Biochemist: The target is bacterial ribosome hibernation promoting factor: MKFQVIGKNIKLTDAIKGHLDNKINKIFPNADESTGVRISLCVKKNRHIADVTIKTNGVTLHACDETEDLYTSMDGVLKKIEKHLKKHKARAQDLKIKSGFEIKKMSAD

The starting binder is a nanobody, numbered sequentially: QVQLQESGGGLVQTGGSLRLSCKASGRTSGIDSMAWSRQAPGKQREFVASIRLSDGSTYYSGSVKGRFTVSRDNAKETVYLQMNDLKPEDSAVYYCAAILIYDGPPLSIRIYYWGRGTQVTVSS

Predicted complex (target, then binder):
């Protein structure tokens, strides 16, 4: 999994990057190397916008959250994606979000 | 999974016409809209046209408005792009996309399934 964080009007600290990296790896523990995740963080006055793009093999997921608090927006958009993918397992499979079960199938080949 | 197959690309002279087709197959229930985008060498992929499958509403980029027409078949499985008065700057790989939209604004989740593309080349 390739992971990128971009900030606009915000100081991107190691704490922010580490927080997002931990959350992303928890949601997508078995994402393959073809999966790219880009998180764009933007602050405009009291608007804190977190925009997530996930791309793999001809499939793109876009999600966005905006609140008055940056960490709330970051956690909110990731939680919404996680909830959505648990509800829609076929779409999770299309995004190459693999469980331990898929690793077992690859080993059998 | 949603699979998209574009067809109808080719070589045409300036002022000519082409009709592209895109057929969606697989898990197609819930597709909100289908769209055409294009990418010329060395440029970013750009929006061309879209159609909402529920009501047939269309939207066009300014560069193609009045020359291109997007439409759908009665079964809502295939969309078309009629391209008239073609210009050399229309030369690109044309990609079809199926768009699923979940949850309303501002927290909408959008999922795009992209086709492999079809080449359109317009000679002077």
């Amino acid at each position: 999994m390739k992971f990128q964080v971009i900030g606009k009007n915000i100081k991107l600290t190691d704490a922010i990057k580490g927080h997002l990296d931990n959350k992303i790896n928890k949601i997508f523990p078995n994402a393959d190397e073809s999966t790219g995740v880009r998180i764009s963080l933007c602050v405009k006055k009291n608007r804190h916008i977190a925009d997530v793009t996930i791309k793999t093999n001809g499939v793109t997921l876009h999600a966005c959250d905006e609140t008055e608090d940056l960490y709330t927006s970051m956690d909110g958009v990731l939680k919404k994606i996680e909830k959505h993918l648990k509800k829609h397992k076929a779409r999770a499979q299309d995004l190459k979000i693999k469980s331990g079960f898929e690793i077992k199938k690859m080993s059998a080949d | 999974q949603v699979q998209l197959q574009e067809s109808g690309g080719g070589l045409v002279q300036t002022g000519g016409s082409l009709r592209l087709s895109c057929k969606a197959s697989g898990r197609t229930s819930g597709i909100d809209s289908m769209a055409w985008s294009r990418q010329a060498p060395g440029k970013q992929r750009e929006f061309v046209a879209s159609i909402r499958l529920s009501d047939g509403s269309t939207y066009y980029s300014g560069s193609v408005k009045g020359r291109f027409t997007v439409s759908r078949d009665n079964a809502k499985e295939t969309v078309y792009l009629q391209m008239n008065d073609l210009k050399p700057e229309d030369s690109a790989v044309y990609y079809c996309a199926a768009i699923l939209i979940y949850d309303g604004p501002p927290l909408s989740i959008r999922i795009y399934y992209w086709g492999r593309g079809t080449q359109v080349t317009v000679s002077s």

Where do they meet?

Structural biologist: Structures and binding outcomes here are all computed, not measured. The binder's CDR3 pairs with the target strand around Thr60 and His62 and reaches the helix carrying Lys80, His84 and Arg91.

Biochemist: The first trial swaps R27P, Y102R and Y112G.

Structural biologist: Binder Arg27 forms a salt bridge with target Asp94, Tyr102 lies against His84 and His88, and Tyr112 covers Thr60 and His62. Predicted affinity falls steeply. No reliable pose emerges; glycine may loosen the strand pairing, but any swap could be responsible.

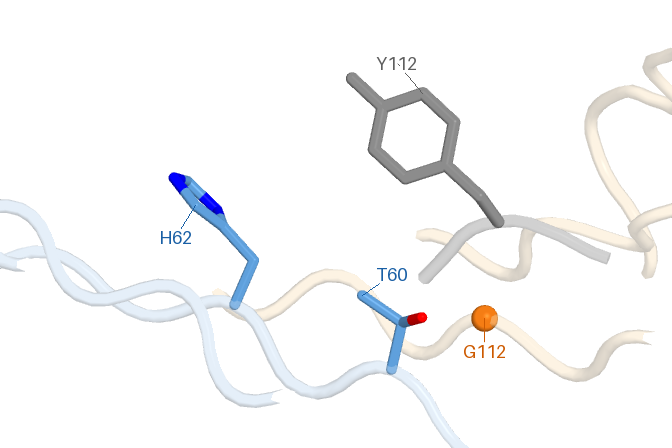
Y112G beside Thr60 and His62, with the old side chain gray, the new orange and target residues blue. Only one of the repeated predictions is pictured each time, with dashes for its possible hydrogen bonds; only those that persist from model to model count as bonds in the text.

Biochemist: What about L107S with I109Y?

Structural biologist: Binder Leu107 touches target Cys64, Asp65 and Lys80; Ile109 nestles among Leu61, Lys80 and His84. There is a large decrease in predicted affinity. The pose is uncertain; serine may bury too little, or tyrosine crowd the strand-helix groove.

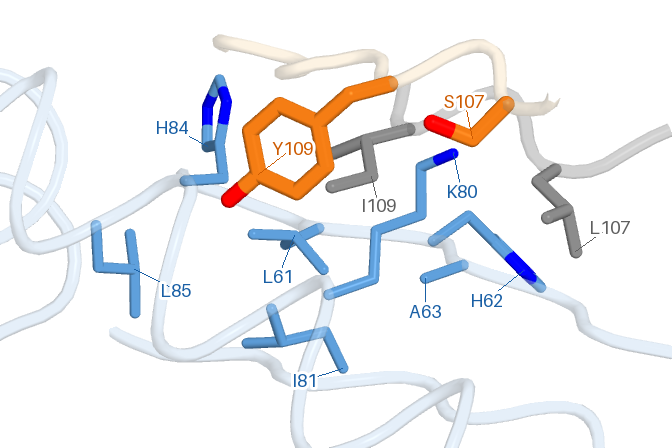
I109Y and L107S, overlaid on the earlier pose, near Leu61, Lys80 and His84.

Biochemist: And D32N with L107Y?

Structural biologist: Binder Asp32 has no lasting contact, while Leu107 sits by target Cys64, Asp65 and Lys80. Predicted affinity rises, making this the incumbent, our running best. Tyr107 meets Asp65 and Glu66, with a backbone hydrogen bond to Lys80. That plausibly helps, though Asn32, still without contacts, might contribute indirectly.

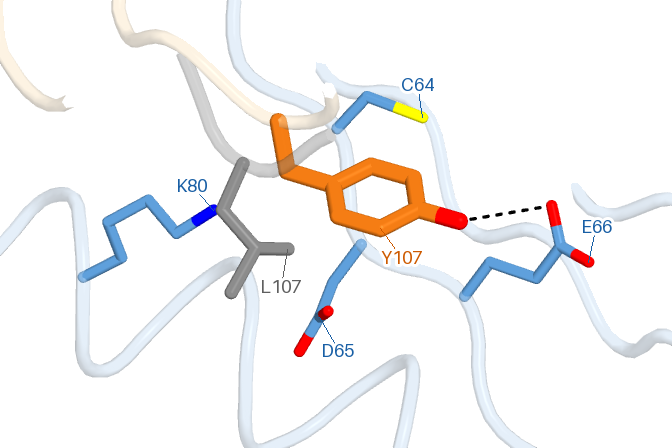
L107Y beside Asp65, Glu66 and Lys80.

Biochemist: Next, Y107I and Y112L?

Structural biologist: Binder Tyr107 holds those new contacts, and Tyr112 rests on target Thr60, their backbones hydrogen-bonded. Predicted affinity drops sharply. No dependable pose remains; leucine may cover the strand less well, but the swaps cannot be separated.

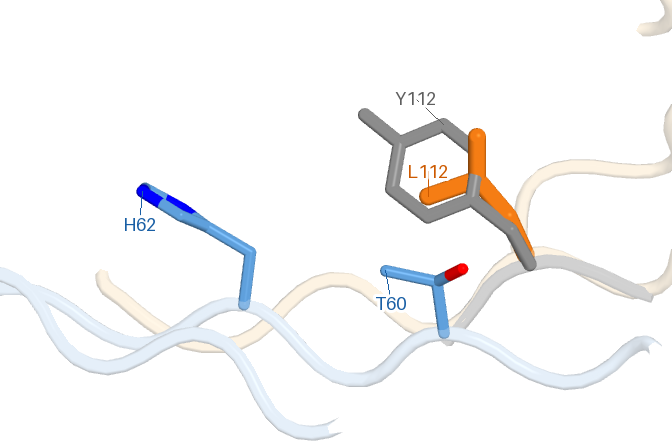
Y112L near Thr60 and His62.

Biochemist: L100H and Y112N?

Structural biologist: Binder Leu100 grazes target Arg91; Tyr112 lies over Thr60. Predicted affinity decreases greatly. The placement is unresolved, perhaps because small, polar asparagine replaces a broad ring.

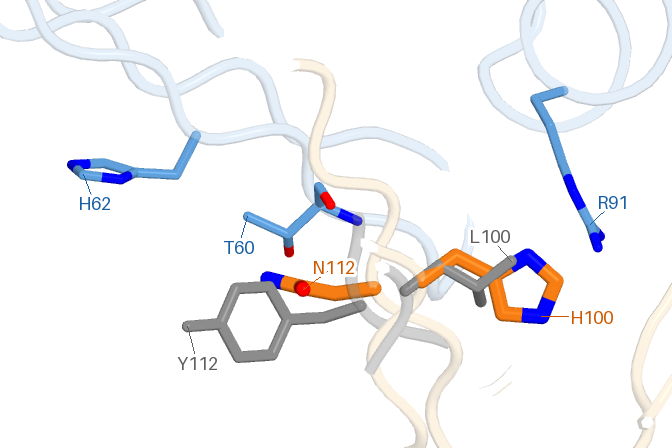
Y112N and L100H, overlaid on the earlier pose, near Thr60, His62 and Arg91.

Biochemist: How do S29I and R110W fare?

Structural biologist: Binder Ser29 brushes target Arg91, and Arg110 pairs backbones with His62. The result is a steep fall in predicted affinity, without a trustworthy pose. Backbone bonds need no particular side chain, so the contacts leave this unexplained.

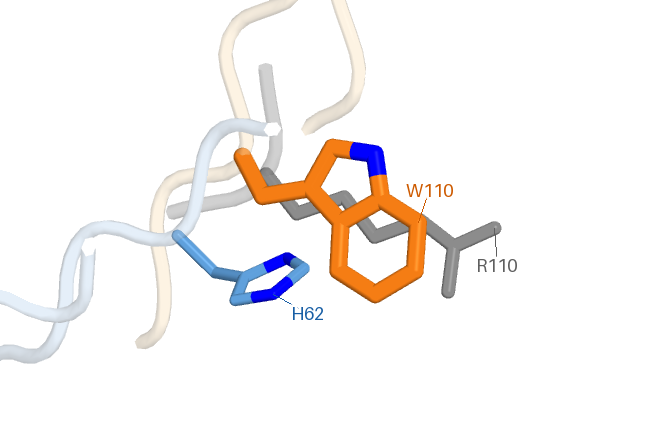
R110W, overlaid on the earlier pose, beside His62.

Biochemist: R27L, I109H and Y113Q?

Structural biologist: Binder Arg27 touches target Ala90 and Arg91, Ile109 occupies the groove, and Tyr113 contacts Val59 while hydrogen-bonding to Arg91 and Asp94. Predicted affinity falls heavily. With no settled pose, I can only suspect that histidine is too polar or glutamine too short.

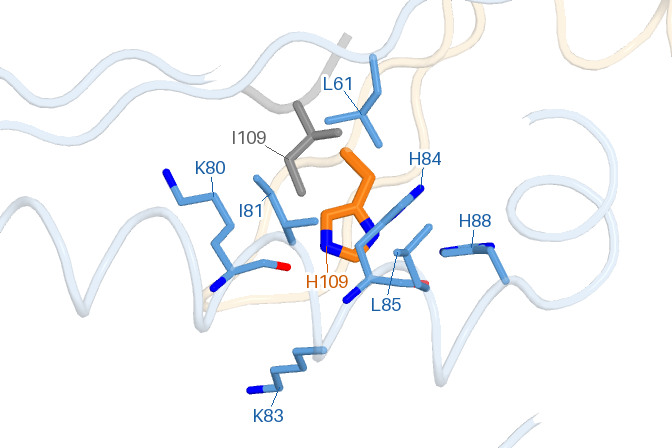
I109H, overlaid on the earlier pose, among Leu61, Lys80 and His84.

Biochemist: What of Y102H with Y107K?

Structural biologist: Binder Tyr102 lies against target His84 and His88, Tyr107 against Asp65 and Glu66. Predicted affinity decreases sharply. His102 trades His88 for a hydrogen bond to Arg91, which Arg27 loses. Lys107 touches Asp65 and Lys80, where like charges may repel.

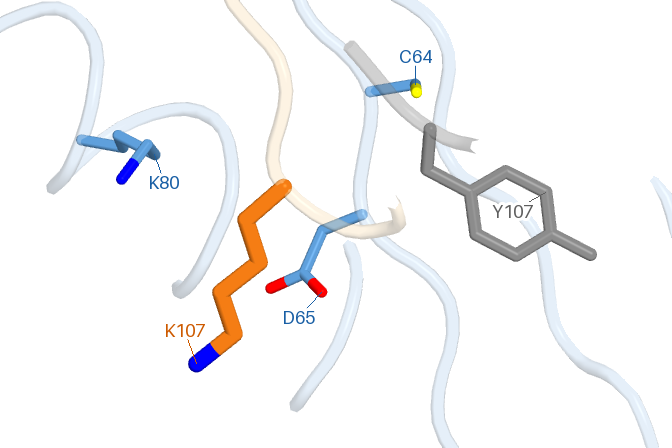
Y107K near Asp65 and Lys80, with the old binder overlaid on the new pose.

Biochemist: Y107Q, Y112E and Y113S?

Structural biologist: These binder tyrosines touch target Asp65 and Glu66, Thr60, and Val59, Arg91 and Asp94, respectively. Predicted affinity falls a long way. The pose shifts: Gln107 moves to Gln93 and Lys96, while Glu112 and Ser113 disengage. The rings probably helped hold the loop in register.

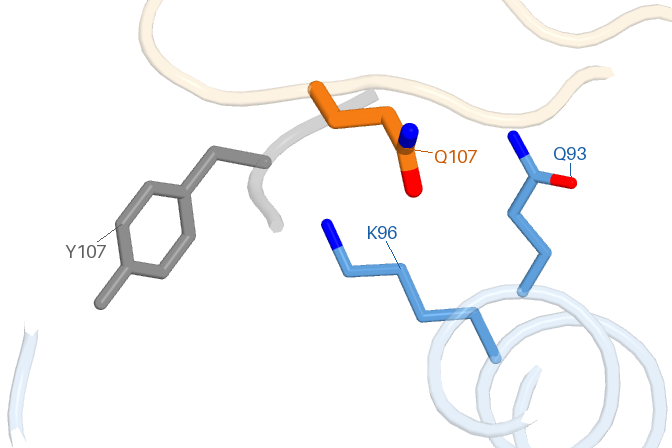
Y107Q near Gln93 and Lys96, with the old binder overlaid on the new pose.

Biochemist: Now S54R, Y102D and Y107I.

Structural biologist: Binder Ser54 makes no stable contact, Tyr102 meets target His84 and His88, and Tyr107 meets Asp65, Glu66 and Lys80. Predicted affinity increases, and all three swaps enter the incumbent. Ile107 reaches Gly76 and Val77, keeping Asp65 and Lys80. Asp102 hydrogen-bonds to His84, Arg54 stays clear, and Arg27 and Tyr113 lose their bonds to Arg91. Nonpolar contact with the helix may explain the gain, and Y112L now looks the likelier cause of the Y107I/Y112L loss.

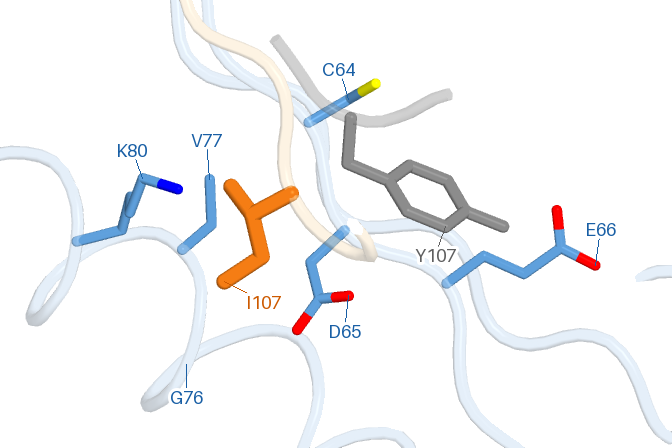
Y107I beside Asp65, Gly76, Val77 and Lys80.

Biochemist: G104Y and Y112D?

Structural biologist: Binder Gly104 makes a backbone hydrogen bond to target Lys80; Tyr112 covers Thr60. A large drop in predicted affinity follows. Tyr104 loses that bond and only skims His84. Asp112 keeps its backbone pairing but no longer covers Thr60, suggesting pairing alone is insufficient.

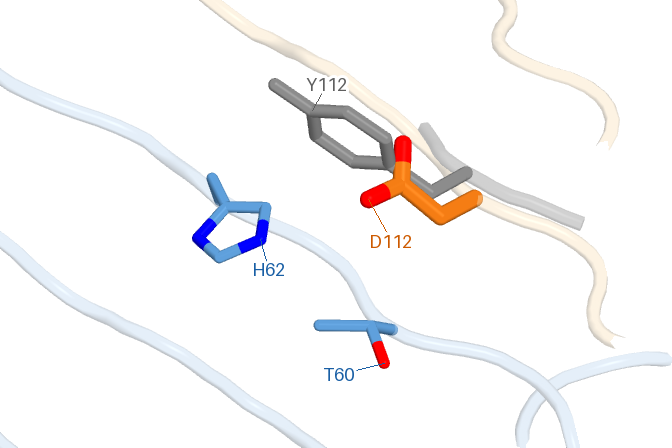
Y112D near Thr60 and His62.

Biochemist: D102Y with I109E?

Structural biologist: Binder Asp102 bonds to target His84, and Ile109 sits against Leu61, Lys80 and His84. Predicted affinity decreases steeply. The pose is unreliable; burying a charge beside Leu61 is probably costly.

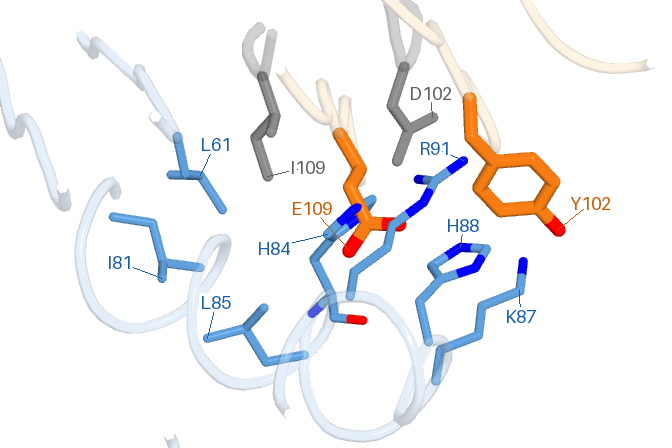
I109E and D102Y, overlaid on the earlier pose, near Leu61, His84 and His88.

Biochemist: And R110K with Y112H?

Structural biologist: Binder Arg110 pairs with target His62, and Tyr112 pairs with and covers Thr60. Predicted affinity falls, though not drastically. Both backbone bonds survive, but His112 loses the side-chain contact with Thr60, which may account for it.

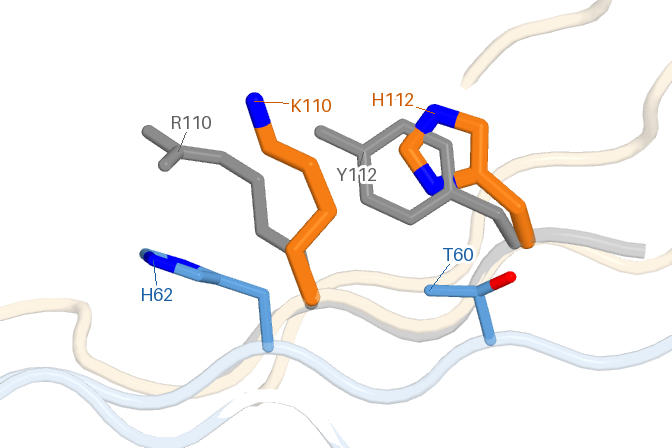
Y112H and R110K beside Thr60 and His62.

Biochemist: I107M, S108W and Y113D?

Structural biologist: Binder Ile107 lies by target Gly76 and Val77, Ser108 pairs backbones with Cys64, and Tyr113 touches Val59 and Asp94. Predicted affinity drops greatly, leaving no convincing pose. Tryptophan may crowd the site, or Asp113 repel Asp94.

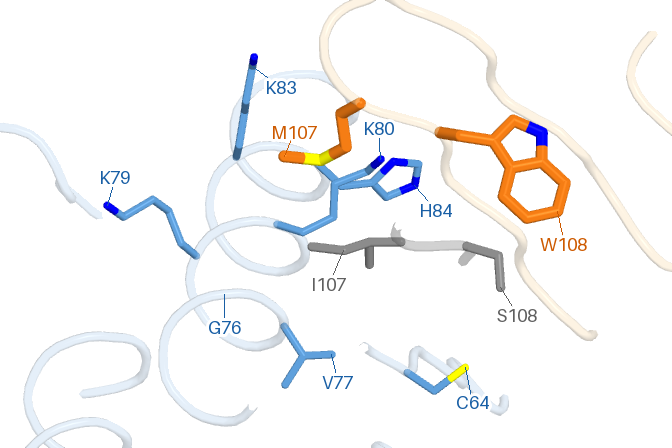
S108W and I107M, overlaid on the earlier pose, near Cys64, Val77 and Lys80.

Biochemist: What about I109A and Y113L?

Structural biologist: Binder Ile109 fills the groove beside target Leu61, and Tyr113 hydrogen-bonds to Asp94. The decrease in predicted affinity is large. The pose is undetermined, but alanine would leave a gap and leucine lacks tyrosine's hydroxyl.

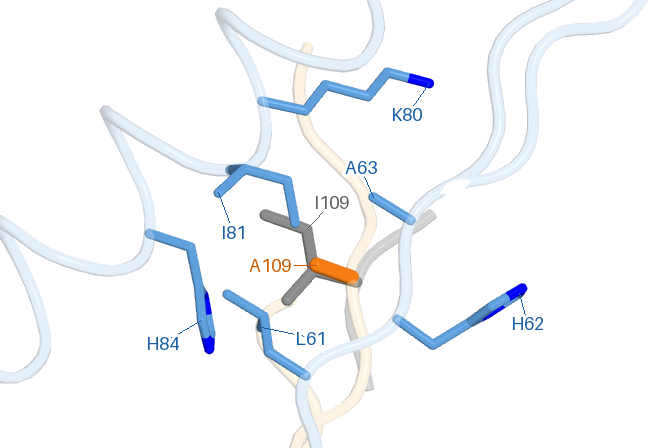
I109A among Leu61, Lys80 and His84.

Biochemist: G104H and I109T?

Structural biologist: Binder Gly104 bonds to target Lys80, while Ile109 contacts Leu61, Lys80 and His84. Predicted affinity falls sharply, with no secure pose. Threonine keeps the branching but is smaller and polar, and the loop may need glycine's flexibility.

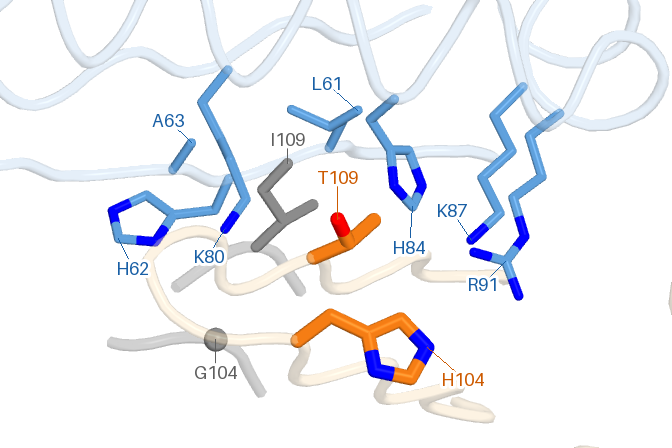
I109T and G104H, overlaid on the earlier pose, near Leu61, Lys80 and His84.

Biochemist: D102Y with S108E?

Structural biologist: Binder Asp102 bonds to target His84, and Ser108 pairs with Cys64. Predicted affinity rises, so both swaps are kept. Tyr102 regains His88 and hydrogen-bonds to Arg91, while Glu108 only grazes His62, Ala63 and Cys64. Binder Asp103 gains a salt bridge with Lys80, Ile109 reaches Ile81, and Tyr113 bonds to Arg91 again. Closer helix contact probably helps, though neither swap is isolated. I109E therefore seems responsible for the D102Y/I109E loss.

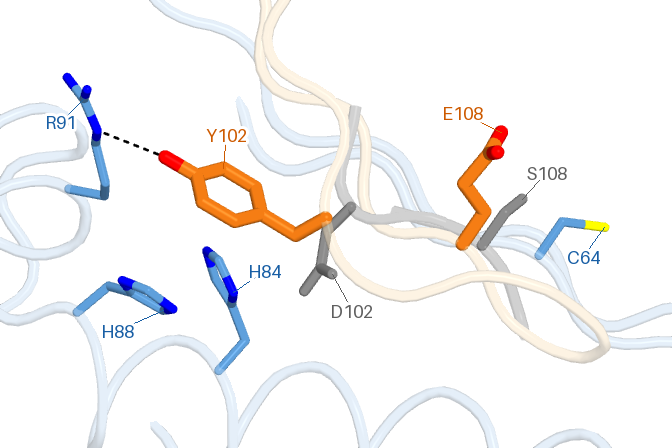
D102Y and S108E near Cys64, His84, His88 and Arg91.

Biochemist: Which design is best overall?

Structural biologist: That one, with D32N, S54R, L107I and S108E relative to the start, and far higher predicted affinity: QVQLQESGGGLVQTGGSLRLSCKASGRTSGINSMAWSRQAPGKQREFVASIRLRDGSTYYSGSVKGRFTVSRDNAKETVYLQMNDLKPEDSAVYYCAAILIYDGPPIEIRIYYWGRGTQVTVSS

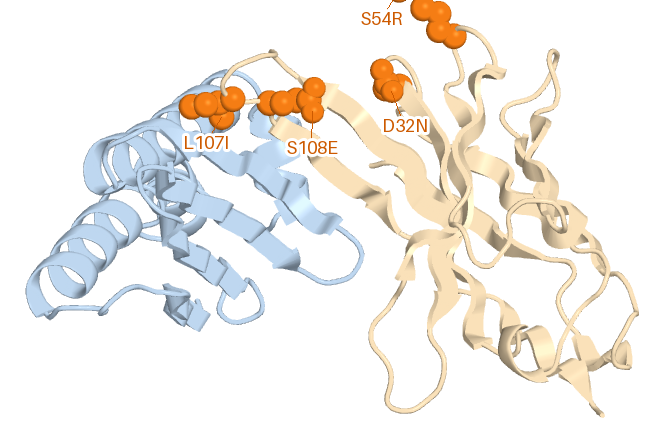
The final complex, target pale blue and binder pale orange, with changed side chains as orange spheres.

Biochemist: So what does this target want?

Structural biologist: The predictions favor backbone pairing from binder Arg110, Tyr112 and Trp114 to target His62, Thr60 and Gly58, with nonpolar side chains alongside: Ile107 by Gly76 and Val77, Ile109 between Leu61 and the helix, and Ile111 on Leu61. They favor tyrosines at binder 112 over Thr60, at 113 for Val59, Arg91 and Asp94, and at 102 against His84 and His88, although aspartate is tolerated there. Binder Asp103 complements Lys80.

They disfavor polar, tiny or bulky replacements for Ile109, large residues at Gly104, and losing Tyr112 or Tyr113. Every variant with such a swap has lower predicted affinity, though each carries other swaps too, so individual blame remains an inference.